# Substitutions in a nanobody against VC_A0354

The target is UPF0157 protein VC_A0354 from *Vibrio cholerae* serotype O1.

Target sequence: MSRGGFGGLCLGLVVMRCQPLRRALCLLGDNMQFYKADEYQASCENLYRKYELEIAALLPDASIEHIGTSSIPNAVSKGDLDILVGVNGKELENAVKLLSTLGFNEKSDTLRTPELCMLENSSGEDVAFQVVANGSEFEFFVGFRDKLRKNPELVQRYNELKISCTGWSHEEYRRKKSAFIERVLGQA

Starting nanobody, numbered sequentially rather than by an antibody scheme: QLQLVESGGGLVQAGGSMRLSCAASGSIANYAMGWHRQAPGKQRELVAAISRRSISYDDSVKGRFTISRDNTKNTVYLQMNSLKVEDTAVYYCARFLLGKGELGYWGQGTQVTVSS

Folding the sequences together gives this model.
Amino acid sequence: MSRGGFGGLCLGLVVMRCQPLRRALCLLGDNMQFYKADEYQASCENLYRKYELEIAALLPDASIEHIGTSSIPNAVSKGDLDILVGVNGKELENAVKLLSTLGFNEKSDTLRTPELCMLENSSGEDVAFQVVANGSEFEFFVGFRDKLRKNPELVQRYNELKISCTGWSHEEYRRKKSAFIERVLGQA
Amino acid sequence: QLQLVESGGGLVQAGGSMRLSCAASGSIANYAMGWHRQAPGKQRELVAAISRRSISYDDSVKGRFTISRDNTKNTVYLQMNSLKVEDTAVYYCARFLLGKGELGYWGQGTQVTVSS
Repeated sequence: MSRGGFGGLCLGLVVMRCQPLRRALCLLGDNMQFYKADEYQASCENLYRKYELEIAALLPDASIEHIGTSSIPNAVSKGDLDILVGVNGKELENAVKLLSTLGFNEKSDTLRTPELCMLENSSGEDVAFQVVANGSEFEFFVGFRDKLRKNPELVQRYNELKISCTGWSHEEYRRKKSAFIERVLGQA
Repeated sequence: QLQLVESGGGLVQAGGSMRLSCAASGSIANYAMGWHRQAPGKQRELVAAISRRSISYDDSVKGRFTISRDNTKNTVYLQMNSLKVEDTAVYYCARFLLGKGELGYWGQGTQVTVSS
């Protein structure tokens, strides 16, 4: 849930690239907004490099990947950053514990298995870690990224889908996005 | 729009068993599915999840509950054994989204009541 509790004008979203302008305090139910790559990707890359170093210090054997839309050239996005942290499955619970020391907490309303845990930043940055067991079905994050990196026409279609969802609720957008991901992964 | 319909709930004595079913109106094969429950006055909680190759359980039900799926029938099951009064709740079937794994679809729920 995005934050509410307003007194005044609601001018922006909670995403970091939204203007630092006021909140009218703000009415809930923010609708989907998308930014062009040149508006957000440099900032996301800087954050990725920062967290890559911090994660590597805690988990020197982990694989660390920039994933999600911010890792795909020319993709439009809400401006969020997703980082995959790949570990041996036996070490996943320990990895989650260590990564939580960076100010991240399990996101309680997402799929959680012995092979997958989503952590989100507790300080309001739109950053998430996908902690994934190596060799698991959840490596699909990398597969999806790589397919889009190799196919500018797919990126254009993904962008068109996202722009067509401008003004939609987050739930409606997530359902459309999920269907697109399914189709892309099924093309292999 | 995908619909999920739970069935199989009812009244059972503590120590008994019950099997819940969840019929989906569309394919579930590529998605993780879950059973959640909500006791009176409590928040809804994940009880069990099943992905394509992985299964997880909340600690409170581990060893007593078994989640399974039949992709050809688009159906998910929850076998509940050694039921306790604390298991009394409305049980909901859910389908997770691809992407960040958020919950995308819910059923209407089925009541399970465990009497002492």

All structures and binding effects described here are predicted by computation, not measured in a laboratory.

## Trial 1: E102W

E102W, in the binder's CDR3, sharply decreases predicted affinity. The glutamate rests against target R174, whereas the tryptophan lies against target M118 and K177. The pose shifts, and binder N30 and Y31 lose their hydrogen bonds to target E182. The bulky ring may fit only by displacing the nanobody. The starting design remains the baseline, the best design so far.

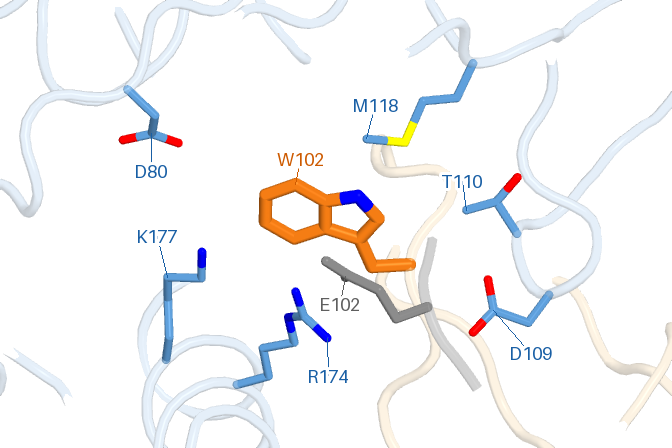
E102W, with the old side chain in gray, the new one in orange and target residues, including M118, R174 and K177, in blue. Throughout, dashed lines are the polar contacts of just the one model drawn; the description keeps to bonds found in a majority of the models.

## Trial 2: K100E

With K100E in CDR3, predicted affinity decreases greatly. The lysine forms salt bridges with target D80 and D82 and touches M118, though it sits near the like-charged K78. In a shifted pose, the glutamate instead pairs with target K162 and hydrogen-bonds to T69 and Y158. Repulsion from the aspartates probably drives it away. The baseline keeps K100.

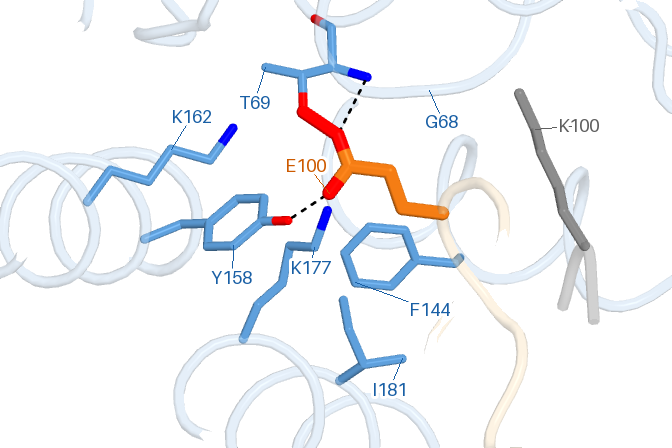
K100E near target T69, Y158 and K162, with the old binder overlaid on the new pose.

## Trial 3: G99L

The CDR3 substitution G99L causes a large decrease in predicted affinity. Glycine only grazes target F140, F141 and I181, while leucine packs against these and F144. However, binder L98 loses its backbone hydrogen bond to target S178, and binder L97 leaves target R175. The added side chain seems to disturb its neighbors, and it is not kept.

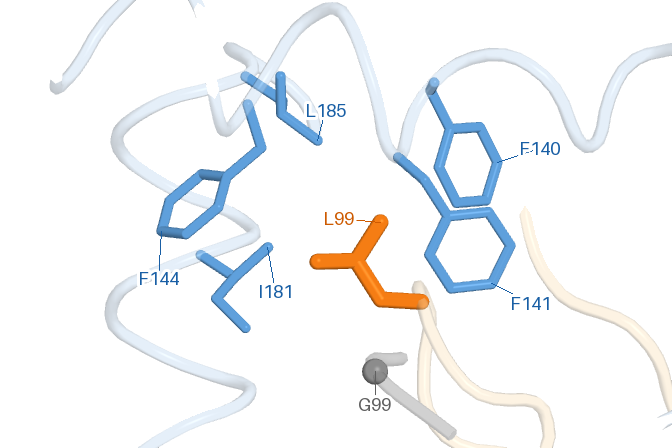
G99L among target F140, F141, F144 and I181.

## Trial 4: S51A, R52N, S56M and K100I

Combining S51A, R52N and S56M in CDR2 with K100I in CDR3 strongly decreases predicted affinity. Binder A51 loses the serine's hydrogen bond to target E137, although N52 bonds to that glutamate. Binder M56 touches target R112 without the serine's bond to its backbone. Binder I100 trades the lysine's salt bridges for contact with target F140 and F141, and the pose moves. No single substitution can be blamed, and none is retained.

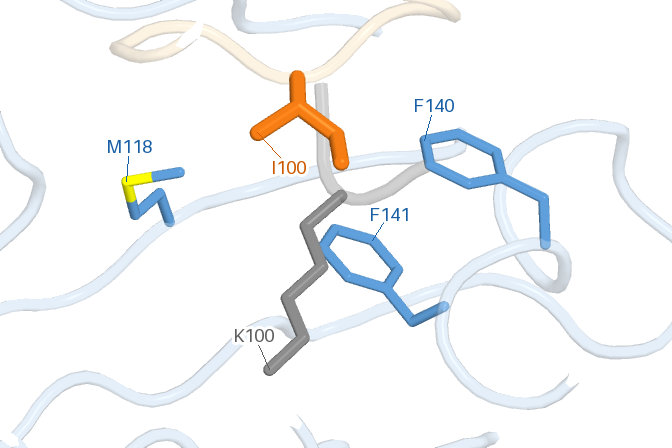
K100I with target M118, F140 and F141, the old binder superimposed on the new pose.

## Trial 5: L103K

Predicted affinity decreases with L103K in CDR3. The leucine lightly brushes target D109, but the lysine finds no stable partner, despite that nearby negative charge. Binder F96 also loses contact with target T110. Placing opposite charges close together does not guarantee a salt bridge, and L103 stays.

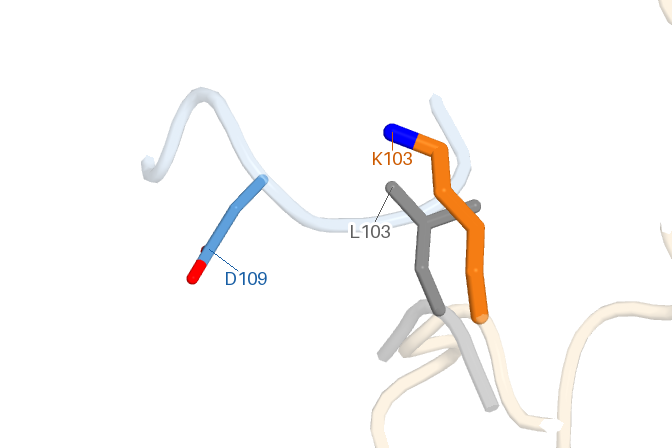
L103K beside target D109.

## Trial 6: S54G, L98P, E102L and G104H

S54G in CDR2, together with L98P, E102L and G104H in CDR3, decreases predicted affinity steeply. No reliable pose emerges, so the new contacts are unknown. In the baseline, the backbones of binder L98 and G104 hydrogen-bond to target S178 and R175, respectively. Proline lacks an amide hydrogen and could distort this loop, but its effect is not isolated. The baseline stands.

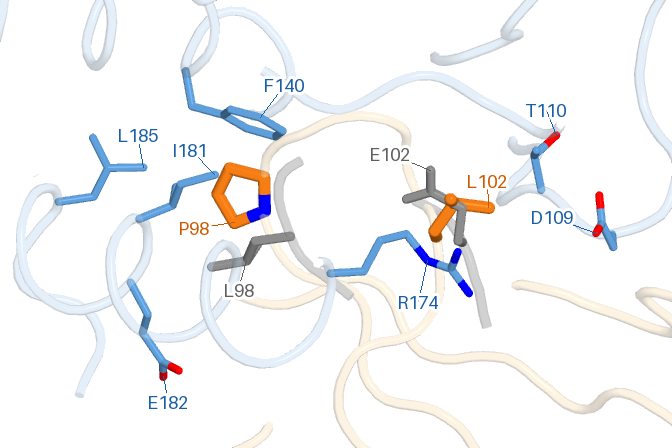
L98P and E102L with target residues including R174, I181 and E182.

## Trial 7: A32M

A32M, in CDR1, brings a large decrease in predicted affinity. Both side chains touch target L111, and methionine also reaches F138. Meanwhile, binder R52 and R53 lose their backbone hydrogen bonds to target E137, which suggests that the longer side chain crowds CDR2 out of position. Alanine is retained.

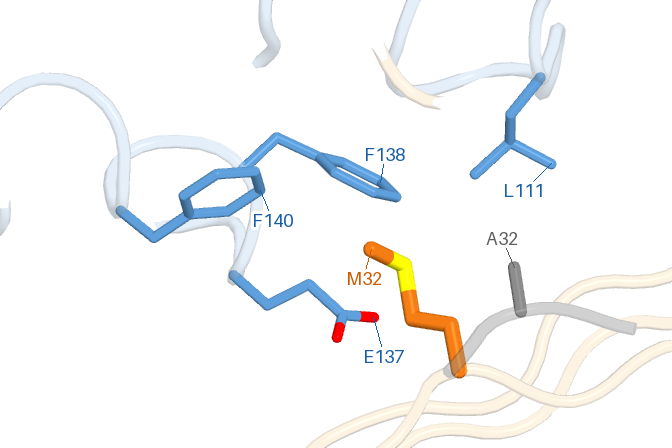
A32M near target L111, E137, F138 and F140.

## Trial 8: G104E

Predicted affinity is essentially unchanged by G104E in CDR3. Glycine's backbone hydrogen bond to target R175 gives way to packing and a salt bridge with the same arginine. Elsewhere, binder S54 gains bonds to target E137, while binder S56 loses its bond to target R112. The exchanges appear to cancel, and the baseline does not change.

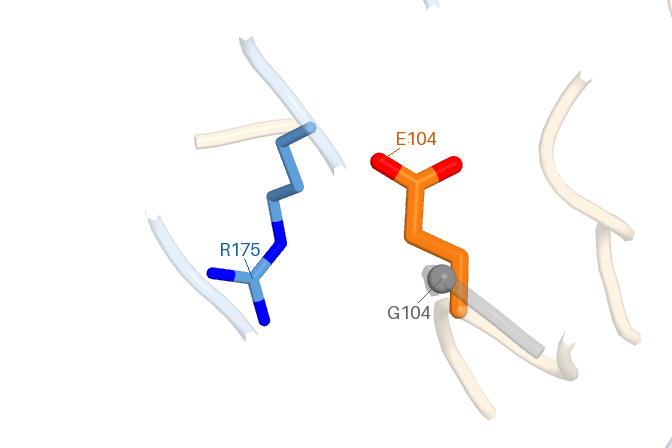
G104E beside target R175.

## Trial 9: A32T, L97E, K100A and G101K

When A32T in CDR1 joins L97E, K100A and G101K in CDR3, predicted affinity decreases sharply. The nanobody cannot be placed with confidence, so contacts cannot explain the result. Alanine could not sustain the salt bridges from binder K100 to target D80 and D82, but any of the other substitutions may also contribute. All are set aside.

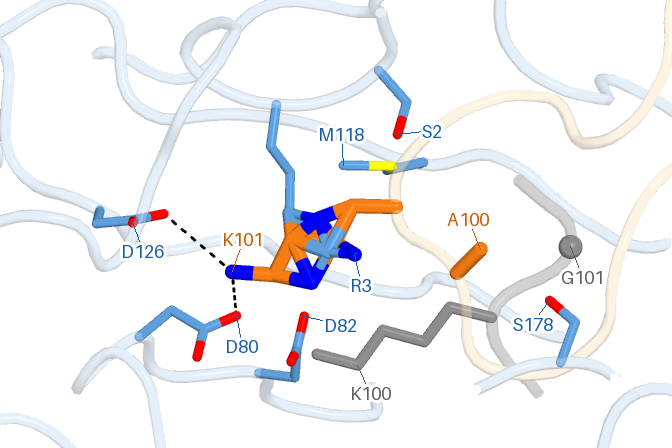
G101K and K100A with target residues including D80, D82 and M118, the old binder overlaid on the new pose.

## Trial 10: L98I

L98I, in CDR3, decreases predicted affinity. Leucine lies along a target helix, touching S178, I181 and E182. Isoleucine preserves the backbone hydrogen bond to S178 but loses that packing. Branching closer to the backbone probably suits this surface less well, even at the same size. The baseline keeps L98.

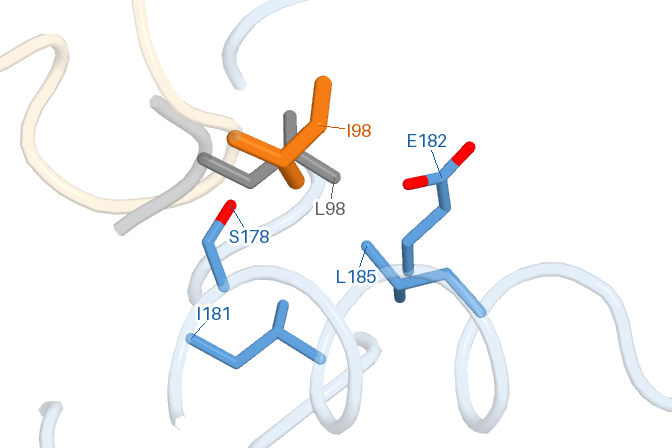
L98I alongside target S178, I181, E182 and L185.

## Trial 11: N30H, Y31K, L97W and K100H

N30H and Y31K in CDR1, with L97W and K100H in CDR3, greatly decrease predicted affinity. Binder H30 loses the asparagine's hold on target E182, although binder K31 forms a salt bridge there. Binder W97 touches the same residues as leucine. Binder H100 hydrogen-bonds to target K177 instead of pairing with D80 and D82. That lost pairing is a plausible contributor, though it is not tested separately here. The set is dropped.

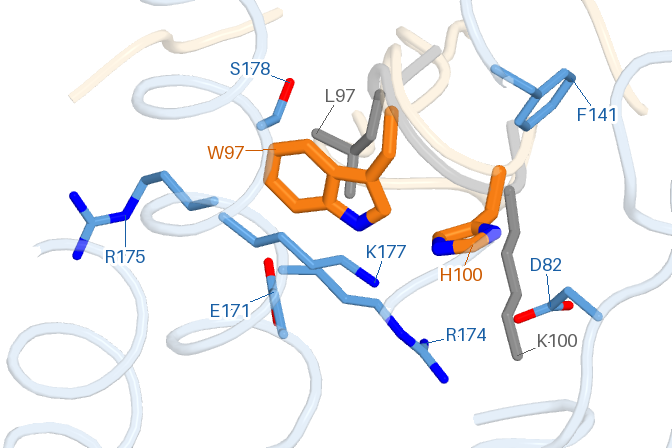
K100H and L97W with target residues including D82, R174, R175, K177 and S178.

## Trial 12: G101L

With G101L in CDR3, predicted affinity increases greatly. Glycine offers only a backbone hydrogen bond to the backbone of target L111. Leucine preserves it and adds packing against target L116, F138, F140 and F141. Covering this hydrophobic patch probably outweighs the contacts lost between binder S56 and target R112 and between binder L98 and target S178. This variant becomes the baseline.

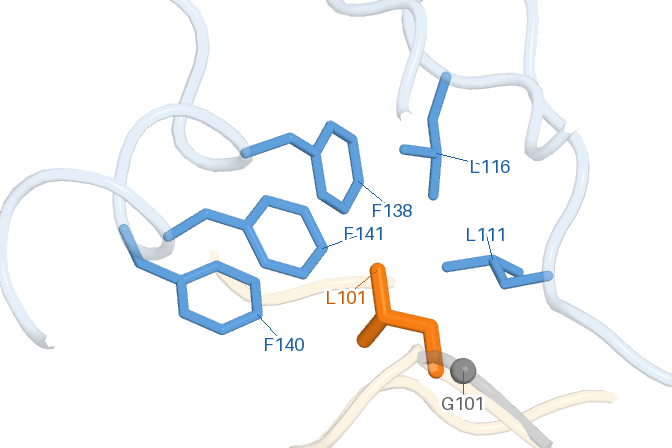
G101L among target L111, L116, F138, F140 and F141.

## Trial 13: S51A, R52L, S56G and G104D

Adding S51A, R52L and S56G in CDR2 and G104D in CDR3 slightly increases predicted affinity. Binder A51 exchanges a hydrogen bond to target E137 for contact with F138. Binder L52 keeps the backbone bond to E137 and now packs against it, while binder G56 gives up most contact with target P114. Binder D104 replaces a backbone bond to target R175 with packing and a salt bridge. Nearby, binder S54 gains hydrogen bonds to target T113 and E115. The small gain belongs to the whole set, which enters the baseline.

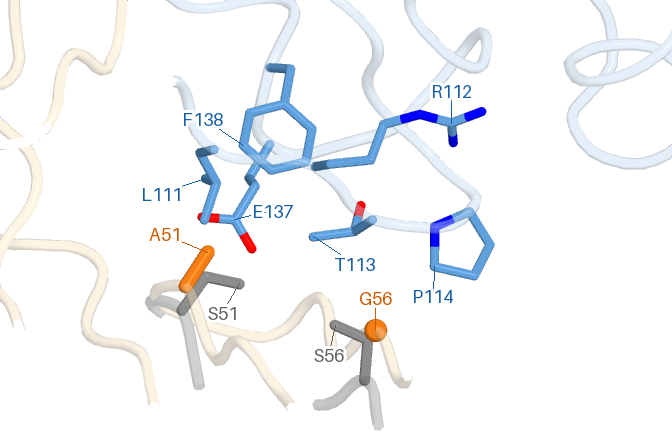
S56G and S51A near target R112, T113, P114, E137 and F138.

## Trial 14: L97D

L97D, in CDR3, produces a large decrease in predicted affinity. Leucine rests against target R174, R175 and S178, but the aspartate variant has no dependable pose, leaving the cause uncertain. Despite the neighboring arginines, partly burying a carboxylate here may be too costly. The substitution is not kept.

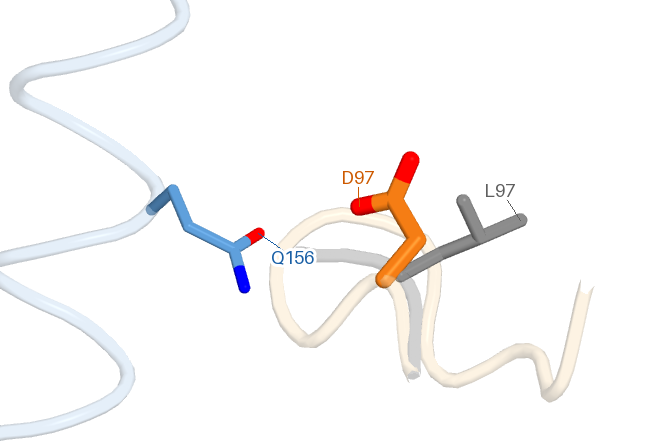
L97D with target Q156, the old binder superimposed on the new pose.

## Trial 15: L97S

L97S, at the same position, increases predicted affinity. Of leucine's target partners, serine touches only R174, but the surrounding loop gains contacts. Binder E102 pairs with target K107, and the backbones of binder L103 and D104 bond to target R174 and R175, respectively, although D104 loses its salt bridge. A small, neutral residue may let the loop settle without the cost of aspartate's charge. S97 joins the baseline.

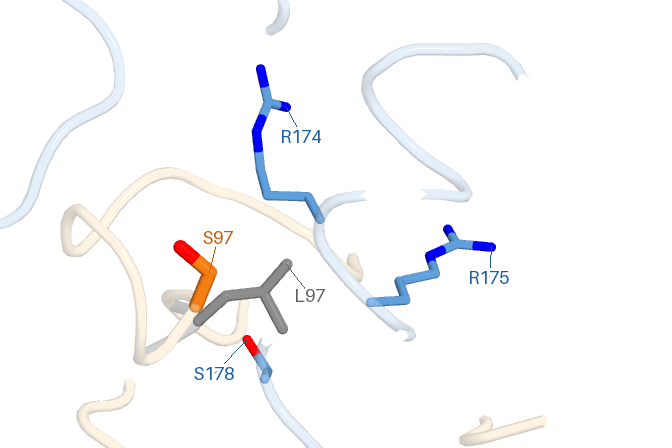
L97S beside target R174, R175 and S178.

## Trial 16: L98Y

The CDR3 substitution L98Y leaves predicted affinity about the same. Tyrosine preserves leucine's contacts with target S178, I181 and E182 and extends to F140 and L185. Taken with L98I, this suggests that keeping the helix packing matters more than enlarging it. The baseline retains leucine.

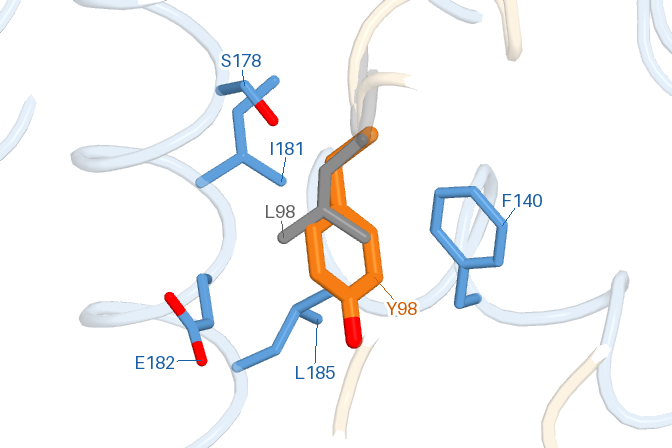
L98Y with target F140, S178, I181, E182 and L185.

## Trial 17: N30F

Predicted affinity holds roughly steady with N30F in CDR1. Phenylalanine still touches target E182 but cannot make asparagine's hydrogen bond. That bond may be dispensable, or new ones, from binder Q1 to target R175 and from the binder K100 backbone to target Q130, may compensate. N30 stays.

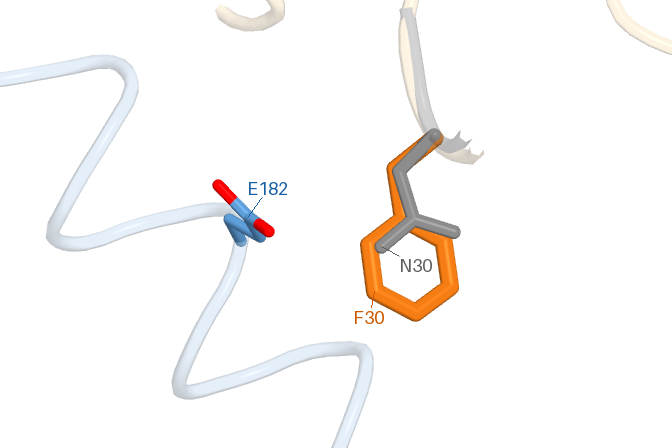
N30F beside target E182.

## The final design

The best design overall carries S51A, R52L, S56G, L97S, G101L and G104D. Its predicted affinity is far higher than that of the starting design, and its interface is modelled with confidence.

Final sequence: QLQLVESGGGLVQAGGSMRLSCAASGSIANYAMGWHRQAPGKQRELVAAIALRSIGYDDSVKGRFTISRDNTKNTVYLQMNSLKVEDTAVYYCARFSLGKLELDYWGQGTQVTVSS

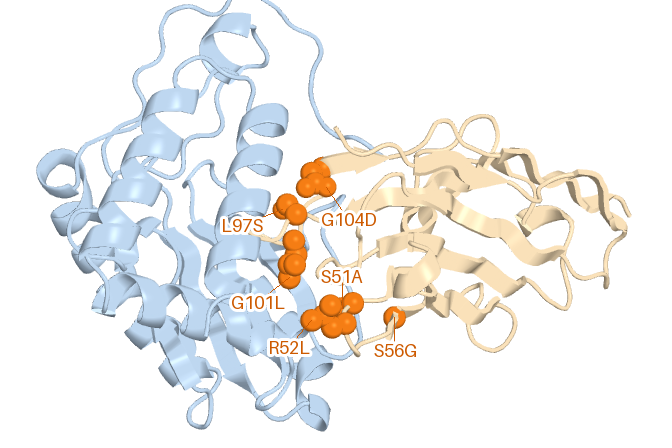
The final complex, with the target in pale blue, the binder in pale orange and side chains that differ from the start as orange spheres.

## What this target wants from a binder

The predictions favor an interface carried mainly by CDR3. The clearest preference is for leucine at binder position 101, where it covers target L111, L116, F138, F140 and F141. Beside it, lysine is favored at binder position 100, pairing with target D80 and D82; every variant that replaces it fares far worse, though only K100E does so alone. Binder position 98 is served by leucine or tyrosine against the target helix, and position 97 by small, neutral serine near target R174. Binder E102 forms salt bridges with target K107 and R174, while an acidic residue at binder position 104 is tolerated without a clear benefit of its own.

The other loops support this core. CDR1 meets target E182 through N30 and Y31, with phenylalanine also accepted at position 30. CDR2 meets target E137 largely through its backbone, and A51, L52 and G56 are slightly favored only as a group with D104.

In the binder, the predictions argue against bulk at positions 32 and 99, tryptophan at 102, negative charge at 97 or 100, isoleucine at 98 and lysine at 103. They favor added hydrophobic contact where it fills the target's aromatic patch while leaving the backbone hydrogen bonds of CDR3 intact.